A leucine on an exposed strand, flanked by isoleucines in the sequence, marks the binding site on this target, a DUF1330 domain-containing protein from Bacteroidota. The binder is a 93-residue minibinder. All structures and binding outcomes here are computed, not measured.

Target sequence: MLYYTQVVFVKQGQEDAFHAFEDQVLPLLQQYRGELIYRVRPAESSVITTTMGLPYEIHLVTFPTRADFEAYRDDPQRRQYMGLKDQSIERVILIEGTAL

Starting binder: MSEAARRAIIVAQIVLDFIDEFPGADEVRATVDVDPRGDLSVAVGGYRPGRRGREPLDPREYEAASRRIARRHGVRPTRAQLDALRAGDHSLT

Predicted complex (target, then binder):
């Protein structure tokens, strides 16, 4: 079991494009045995300390194997929406681990 | 402080150091493993905008940096981890 923690920073003013991207790609996780365990959009007051700026969303996702994650990543439907990703995402940090 | 908390701090420091070194990388991925002996290994790589979506940094650049940064924090990447970071776009979104 692999655990993926993702921290997303969205370009100012591009939140609707980011939401449109997510609406298309996050439902695809389950086709590859992915599970969205935790998805939060923190309010500014909920972020106690940061040296990286305010994250827009934080995700915890699991896949049984790395091959399952790679199949999701390379899914042709997901790839159709990379324009929305490029438009909306300022920075992404993805941490893959076998245990937390 | 718990061992899990100590490991999480090490991983965060490695990622932040990598971001400082590669500000043009708008995607950063870390691979984290703990072996049966409890030894932590961490690799870090980055991706920058390209003509057809995001492209990985040159493996020579990110592998050298990943080894140097990880050693600064008392750990090291495995070959398998470094190889896993060579593929293209790695975000969940």
């Amino acid at each position: 079991m692999l655990y993926y923690t993702q921290v997303v920073f969205v370009k100012q003013g591009q939140e609707d494009a980011f939401h449109a991207f997510e609406d298309q790609v996050l439902p695809l996780l389950q086709q590859y045995r992915g599970e969205l365990i935790y998805r939060v959009r923190p309010a500014e007051s909920s972020v106690i300390t940061t040296t990286m700026g305010l994250p827009y969303e934080i995700h915890l996702v699991t896949f049984p194997t790395r091959a399952d994650f790679e199949a999701y990543r390379d899914d042709p439907q997901r790839r159709q929406y990379m324009g929305l990703k490029d438009q909306s995402i300022e920075r992404v940090i993805l941490i893959e681990g076998t245990a937390l | 402080m718990s061992e899990a908390a100590r490991r999480a701090i090490i991983v965060a420091q490695i990622v932040l150091d990598f971001i400082d070194e590669f500000p043009g990388a708008d995607e950063v991925r870390a691979t984290v493993d703990v072996d049966p002996r409890g030894d932590l290994s961490v690799a870090v790589g980055g991706y920058r905008p390209g003509r057809r979506g995001r492209e990985p940094l040159d493996p020579r650049e990110y592998e050298a940096a990943s080894r140097r940064i990880a050693r600064r924090h008392g750990v090291r990447p495995t070959r398998a981890q470094l190889d896993a970071l060579r593929a293209g776009d790695h975000s969940l979104t």

At the start, the binder's first strand pairs with the target strand around that leucine, Leu94. Its first helix covers target Met52, Ile93 and Ile95, and its tail reaches target Gln6, Phe21, Phe69, Arg78 and Lys85.

## Design 1

The Arg29Met variant looks, in prediction, like a far better binder than the start, and becomes the running best. On the binder's strand, Arg29 forms a salt bridge with target Glu96 but sits near target Arg66 and Arg73. Methionine keeps the packing against target Leu94 and also rests on Glu96. Relief from charge repulsion probably outweighs losing the bridge and a backbone hydrogen bond to target Thr98.

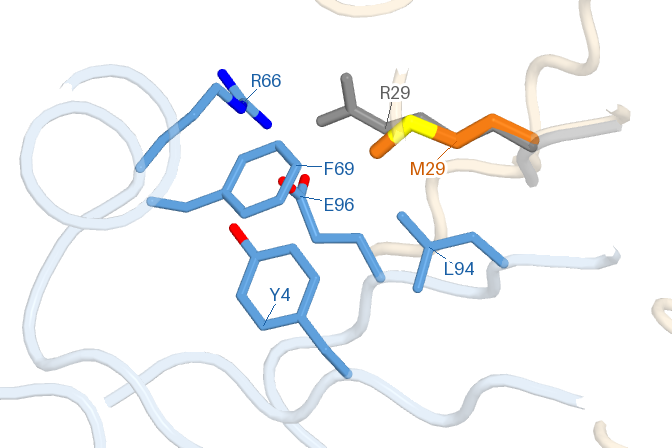
Arg29Met, with the old side chain gray, the new one orange, and target Tyr4, Arg66, Phe69, Leu94 and Glu96 blue. Dashes in these pictures mark polar contacts in a single prediction; only those that persist from model to model count as bonds in the text.

## Design 2

If we introduce Arg54Glu, we see steady predicted binding, and the running best stands. This binder loop arginine pairs with target Asp86 but lies near target Lys85, whereas glutamate makes no lasting contact. The lost attraction and lost repulsion may cancel.

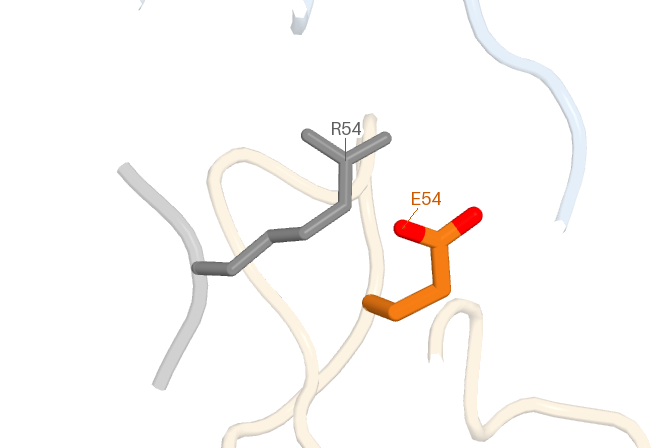
Arg54Glu, with the old binder overlaid on the new pose.

## Design 3

Here Val28Phe + His90Phe is evaluated, and the result is a looser predicted binder than the running best. Binder position 28 keeps its backbone pairing with target Val92 and Leu94, which the tail's Phe90 only grazes. Binder Val11 loses target Ile95, though Ala30 gains it. The rings seem to add bulk with little useful packing.

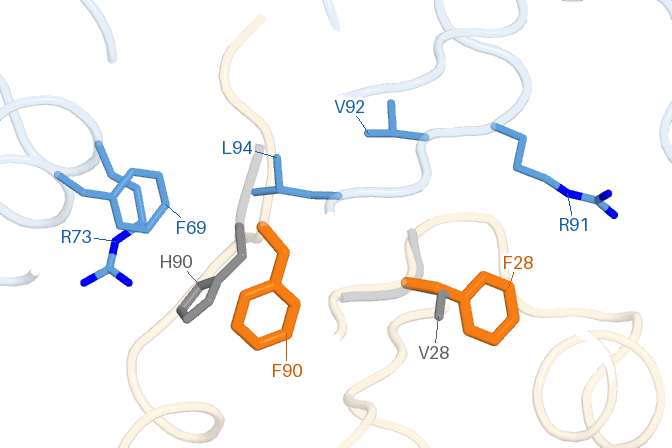
Val28Phe + His90Phe beside target Phe69, Arg73, Arg91, Val92 and Leu94.

## Design 4

Ile19Phe + Thr93Ile, compared with the running best, produces looser modelled binding. On the binder's first helix, Phe19 adds target Met52 and Arg91 to its contact with Ile93. At the tail's tip, isoleucine keeps threonine's packing but loses its hydrogen bond to target Gln6. That loss may matter, though either change could be responsible.

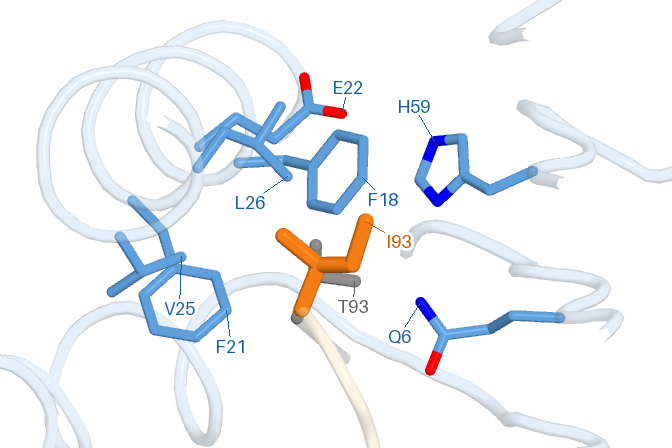
Thr93Ile among target Gln6, Phe21, Leu26 and His59.

## Design 5

The Ala25Leu change seems to hurt predicted binding. This binder loop residue keeps its backbone hydrogen bond to target Arg91, but leucine adds no packing, and binder Ile19 loses target Ile93. The larger side chain may disturb how the neighbouring helix sits.

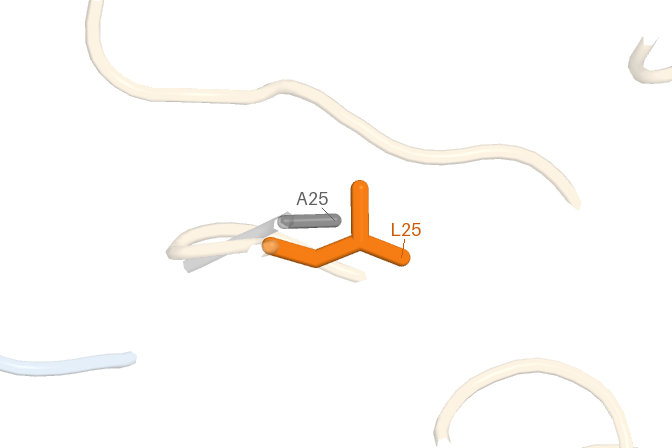
Ala25Leu, with no target residue close enough to draw.

## Design 6

The Met29Gln variant's predicted affinity sinks below that of the running best. Glutamine still touches target Leu94, but both it and binder Thr31 lose contact with target Glu96. Removing arginine's charge is apparently only part of methionine's advantage, and a polar amide probably suits this patch less well.

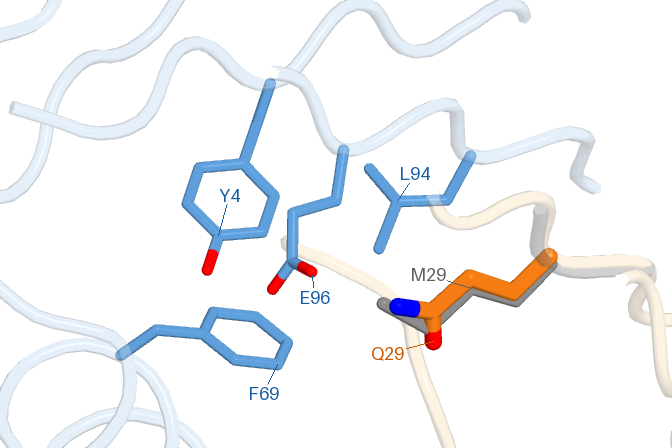
Met29Gln beside target Tyr4, Phe69, Leu94 and Glu96.

## Design 7

The Leu16Glu + Thr31Ile variant looks like a better binder in the prediction, and both changes carry forward. On the first helix, Glu16 keeps leucine's contact with target Met52 and adds a hydrogen bond to target Thr51. On the strand, Ile31 lies against target Glu96 as threonine does. Binder Ile19 also gains target Arg91. The new hydrogen bond is a plausible contributor, but neither change is tested alone.

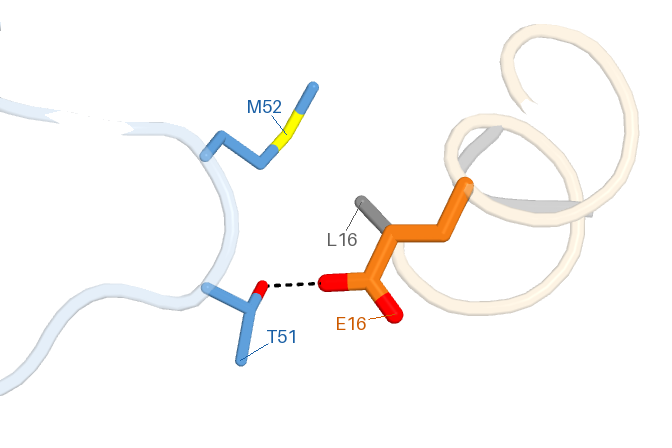
Leu16Glu beside target Thr51 and Met52.

## Design 8

With His90Val, we expect steady binding, so histidine stays. This binder tail position trades a hydrogen bond to target Arg73 for packing against target Leu94, apparently an even exchange.

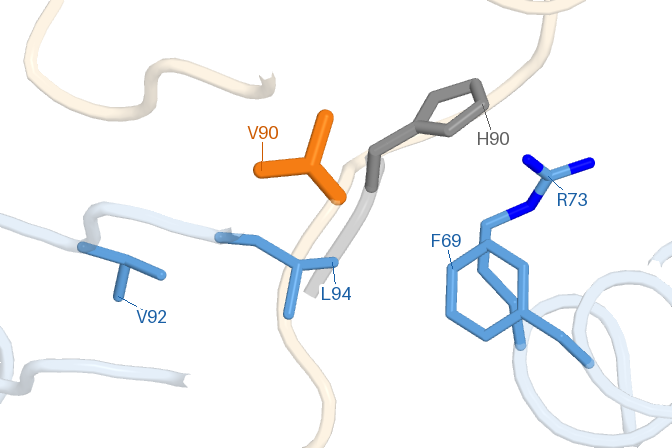
His90Val near target Phe69, Arg73, Val92 and Leu94.

## Design 9

Val15Phe + Asp89Gly is evaluated next, and is predicted to bind more loosely than the running best. On the first helix, Phe15 reaches target Ile95 as well as Ile93. In the tail, glycine gives up salt bridges to target Arg78 and Lys85 for a backbone hydrogen bond to target Arg73. Lost charge pairing and a floppier tail are likely costs, though the phenylalanine may contribute.

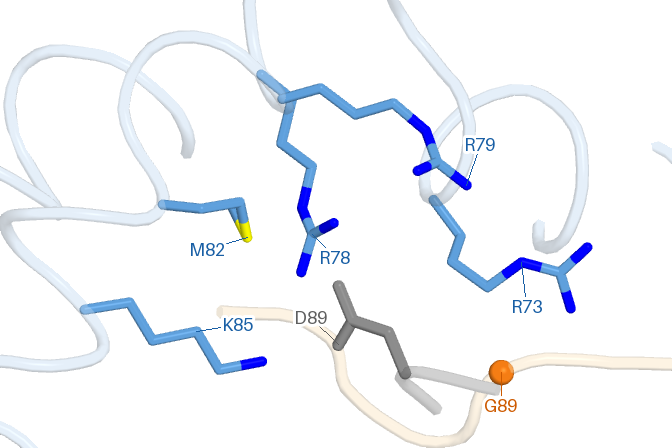
Asp89Gly near target Arg73, Arg78, Arg79, Met82 and Lys85.

## Design 10

Tyr62Val in the binder produces tighter computed binding and joins the running best. Neither side chain at this second-helix position holds a contact with the target. The salt bridge to target Asp86 passes from binder Arg54 to Arg51, but the contacts do not explain the gain.

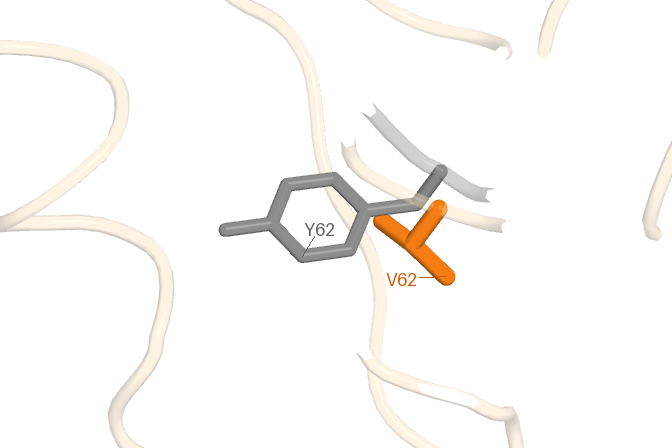
Tyr62Val, with no target residue in drawing range.

## Design 11

The Ala25Phe + Thr93Met pair seems to hurt modelled binding. Binder Phe25 loses the backbone hydrogen bond to target Arg91. Binder Met93 spreads across more of the target, including Phe18 and Ile89, and its backbone bonds to target Arg78 and Lys85, but the hydrogen bond to target Gln6 disappears. The wider contact does not rescue the pair.

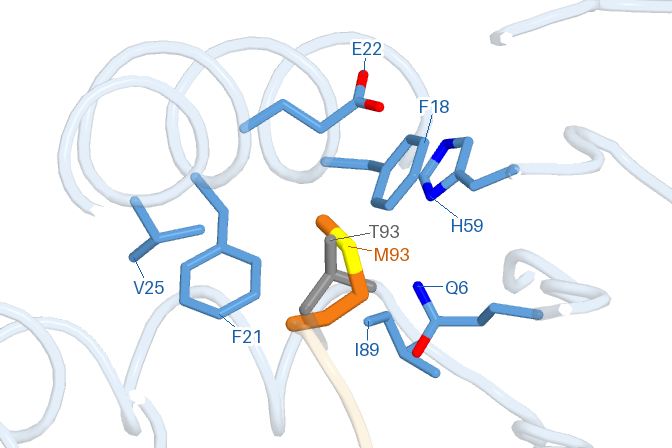
Thr93Met among target Gln6, Phe18, Phe21, Glu22, His59 and Ile89.

## Design 12

The Pro56Arg variant's predicted affinity stays level with the running best, and proline remains. Neither residue engages the target from this binder loop. A new backbone hydrogen bond from binder Thr93 to target Lys85 brings no evident benefit.

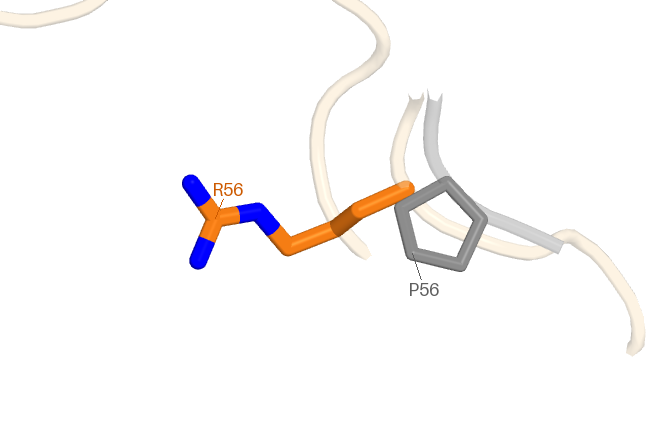
Pro56Arg, with no target residue near enough to show.

## Design 13

The Met29Leu variant is modelled as a worse binder than the running best. Both side chains rest on target Leu94, while binder Asp89 loses its packing against target Arg73 and polar contacts shift elsewhere. The contacts give no clear cause, but methionine's flexible, unbranched chain may simply fit better.

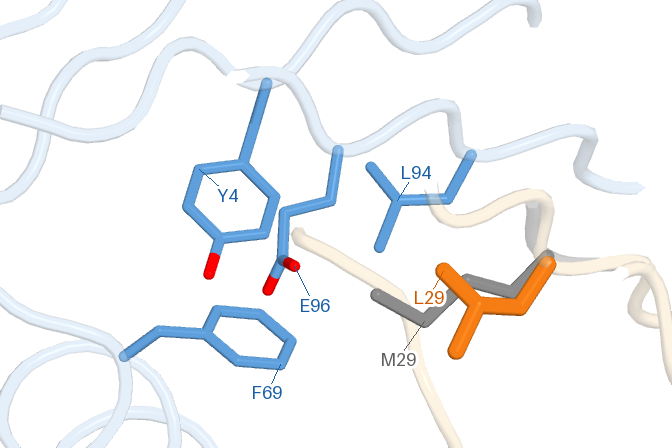
Met29Leu beside target Tyr4, Phe69, Leu94 and Glu96.

## Design 14

If we introduce Arg51Asp, computed binding holds steady, and arginine stays. The binder loop's salt bridge to target Asp86 becomes a close approach of like charges, which suggests that this pairing contributes little.

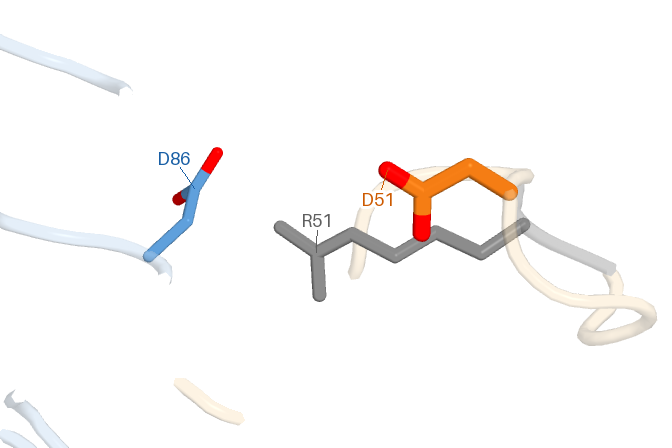
Arg51Asp beside target Asp86.

## Design 15

Leu92Ser is under evaluation, and it gives a binder predicted to be about as tight as the running best, which keeps leucine. Serine gives up the tail's packing against target Val61, Phe69 and Leu94 and adds a side-chain hydrogen bond to target Gln6. Binder Ser91 also bonds to that glutamine, and the backbone of binder Thr93 picks up target Tyr72 and Arg78. These polar contacts may compensate.

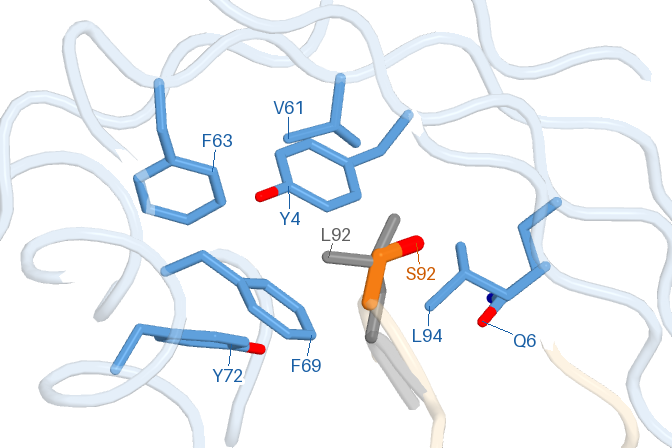
Leu92Ser among target Gln6, Val61, Phe69, Tyr72 and Leu94.

## Design 16

Glu27Val + Asp89Lys, set against the running best, produces looser predicted binding. On the binder's strand, Val27 loses the salt bridge to target Lys85. In the tail, Asp89 pairs with target Arg78, Arg79 and Lys85, whereas lysine finds no stable partner. Both changes remove negative charge facing a positive patch, so they may share the cost.

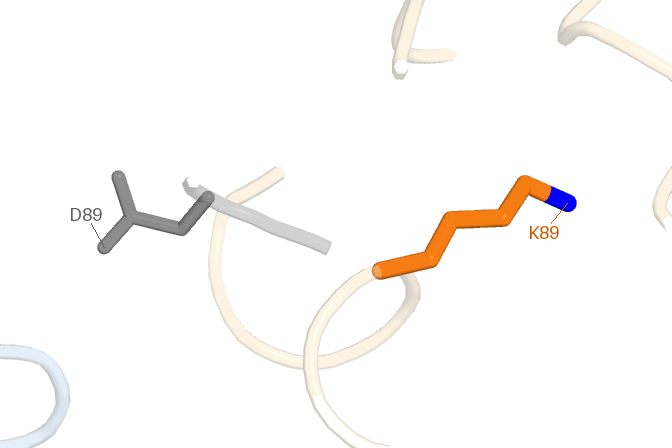
Asp89Lys, with the old binder overlaid on the new pose.

## Design 17

The Ala30Leu change seems to hurt computed binding. The binder strand keeps its backbone bonds to target Leu94 and Glu96, and leucine adds packing against target Ile95, but binder Ile19 loses target Ile93. The extra bulk may nudge the first helix away.

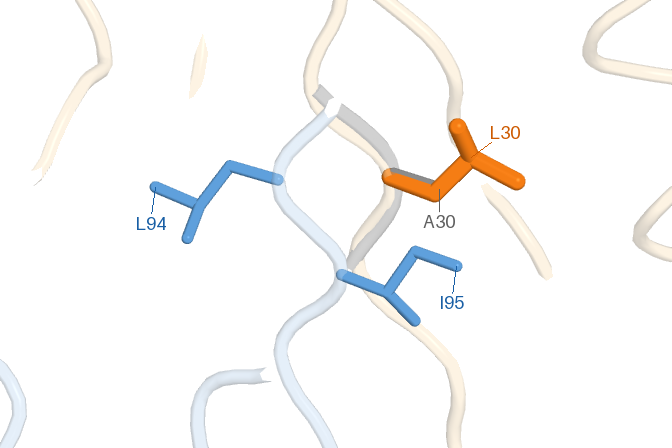
Ala30Leu beside target Leu94 and Ile95.

## The overall best

Design 10, carrying Leu16Glu + Arg29Met + Thr31Ile + Tyr62Val, is the overall best. It is predicted to bind far better than the start, with a confidently modelled interface.

Final binder: MSEAARRAIIVAQIVEDFIDEFPGADEVMAIVDVDPRGDLSVAVGGYRPGRRGREPLDPREVEAASRRIARRHGVRPTRAQLDALRAGDHSLT

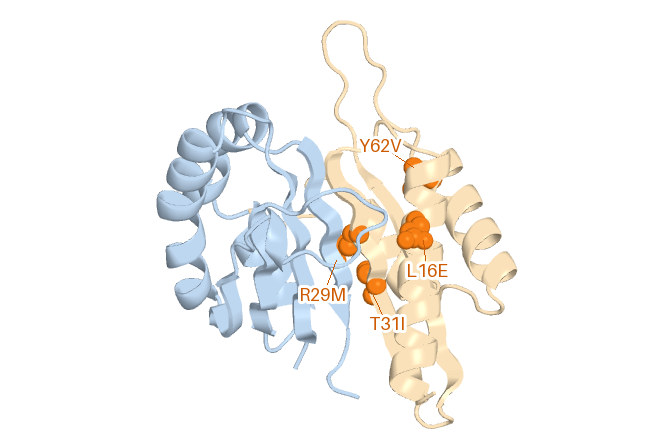
The final complex, with the target pale blue, the binder pale orange, and side chains that differ from the start as orange spheres.

## What this target wants

The predictions favor a binder strand, residues 26 to 32, paired with target Val92, Leu94 and Glu96. At binder position 29 they prefer methionine to arginine, glutamine or leucine. Binder Val11, Val15 and Ile19 give nonpolar cover to target Ile93 and Ile95. Binder Glu16 and Ile31 are favored as a pair, and Val62 helps without direct contact.

The favored designs also keep acidic Glu27 and Asp89 facing the target's positive patch, and Thr93 bonded to target Gln6, although this evidence comes from paired changes. Binder positions 51, 54, 56, 90 and 92 tolerate the substitutions tried. The predictions argue against positive charge beside the target's arginines and against enlarging binder Ala25 or Ala30, even where the larger side chain adds a contact.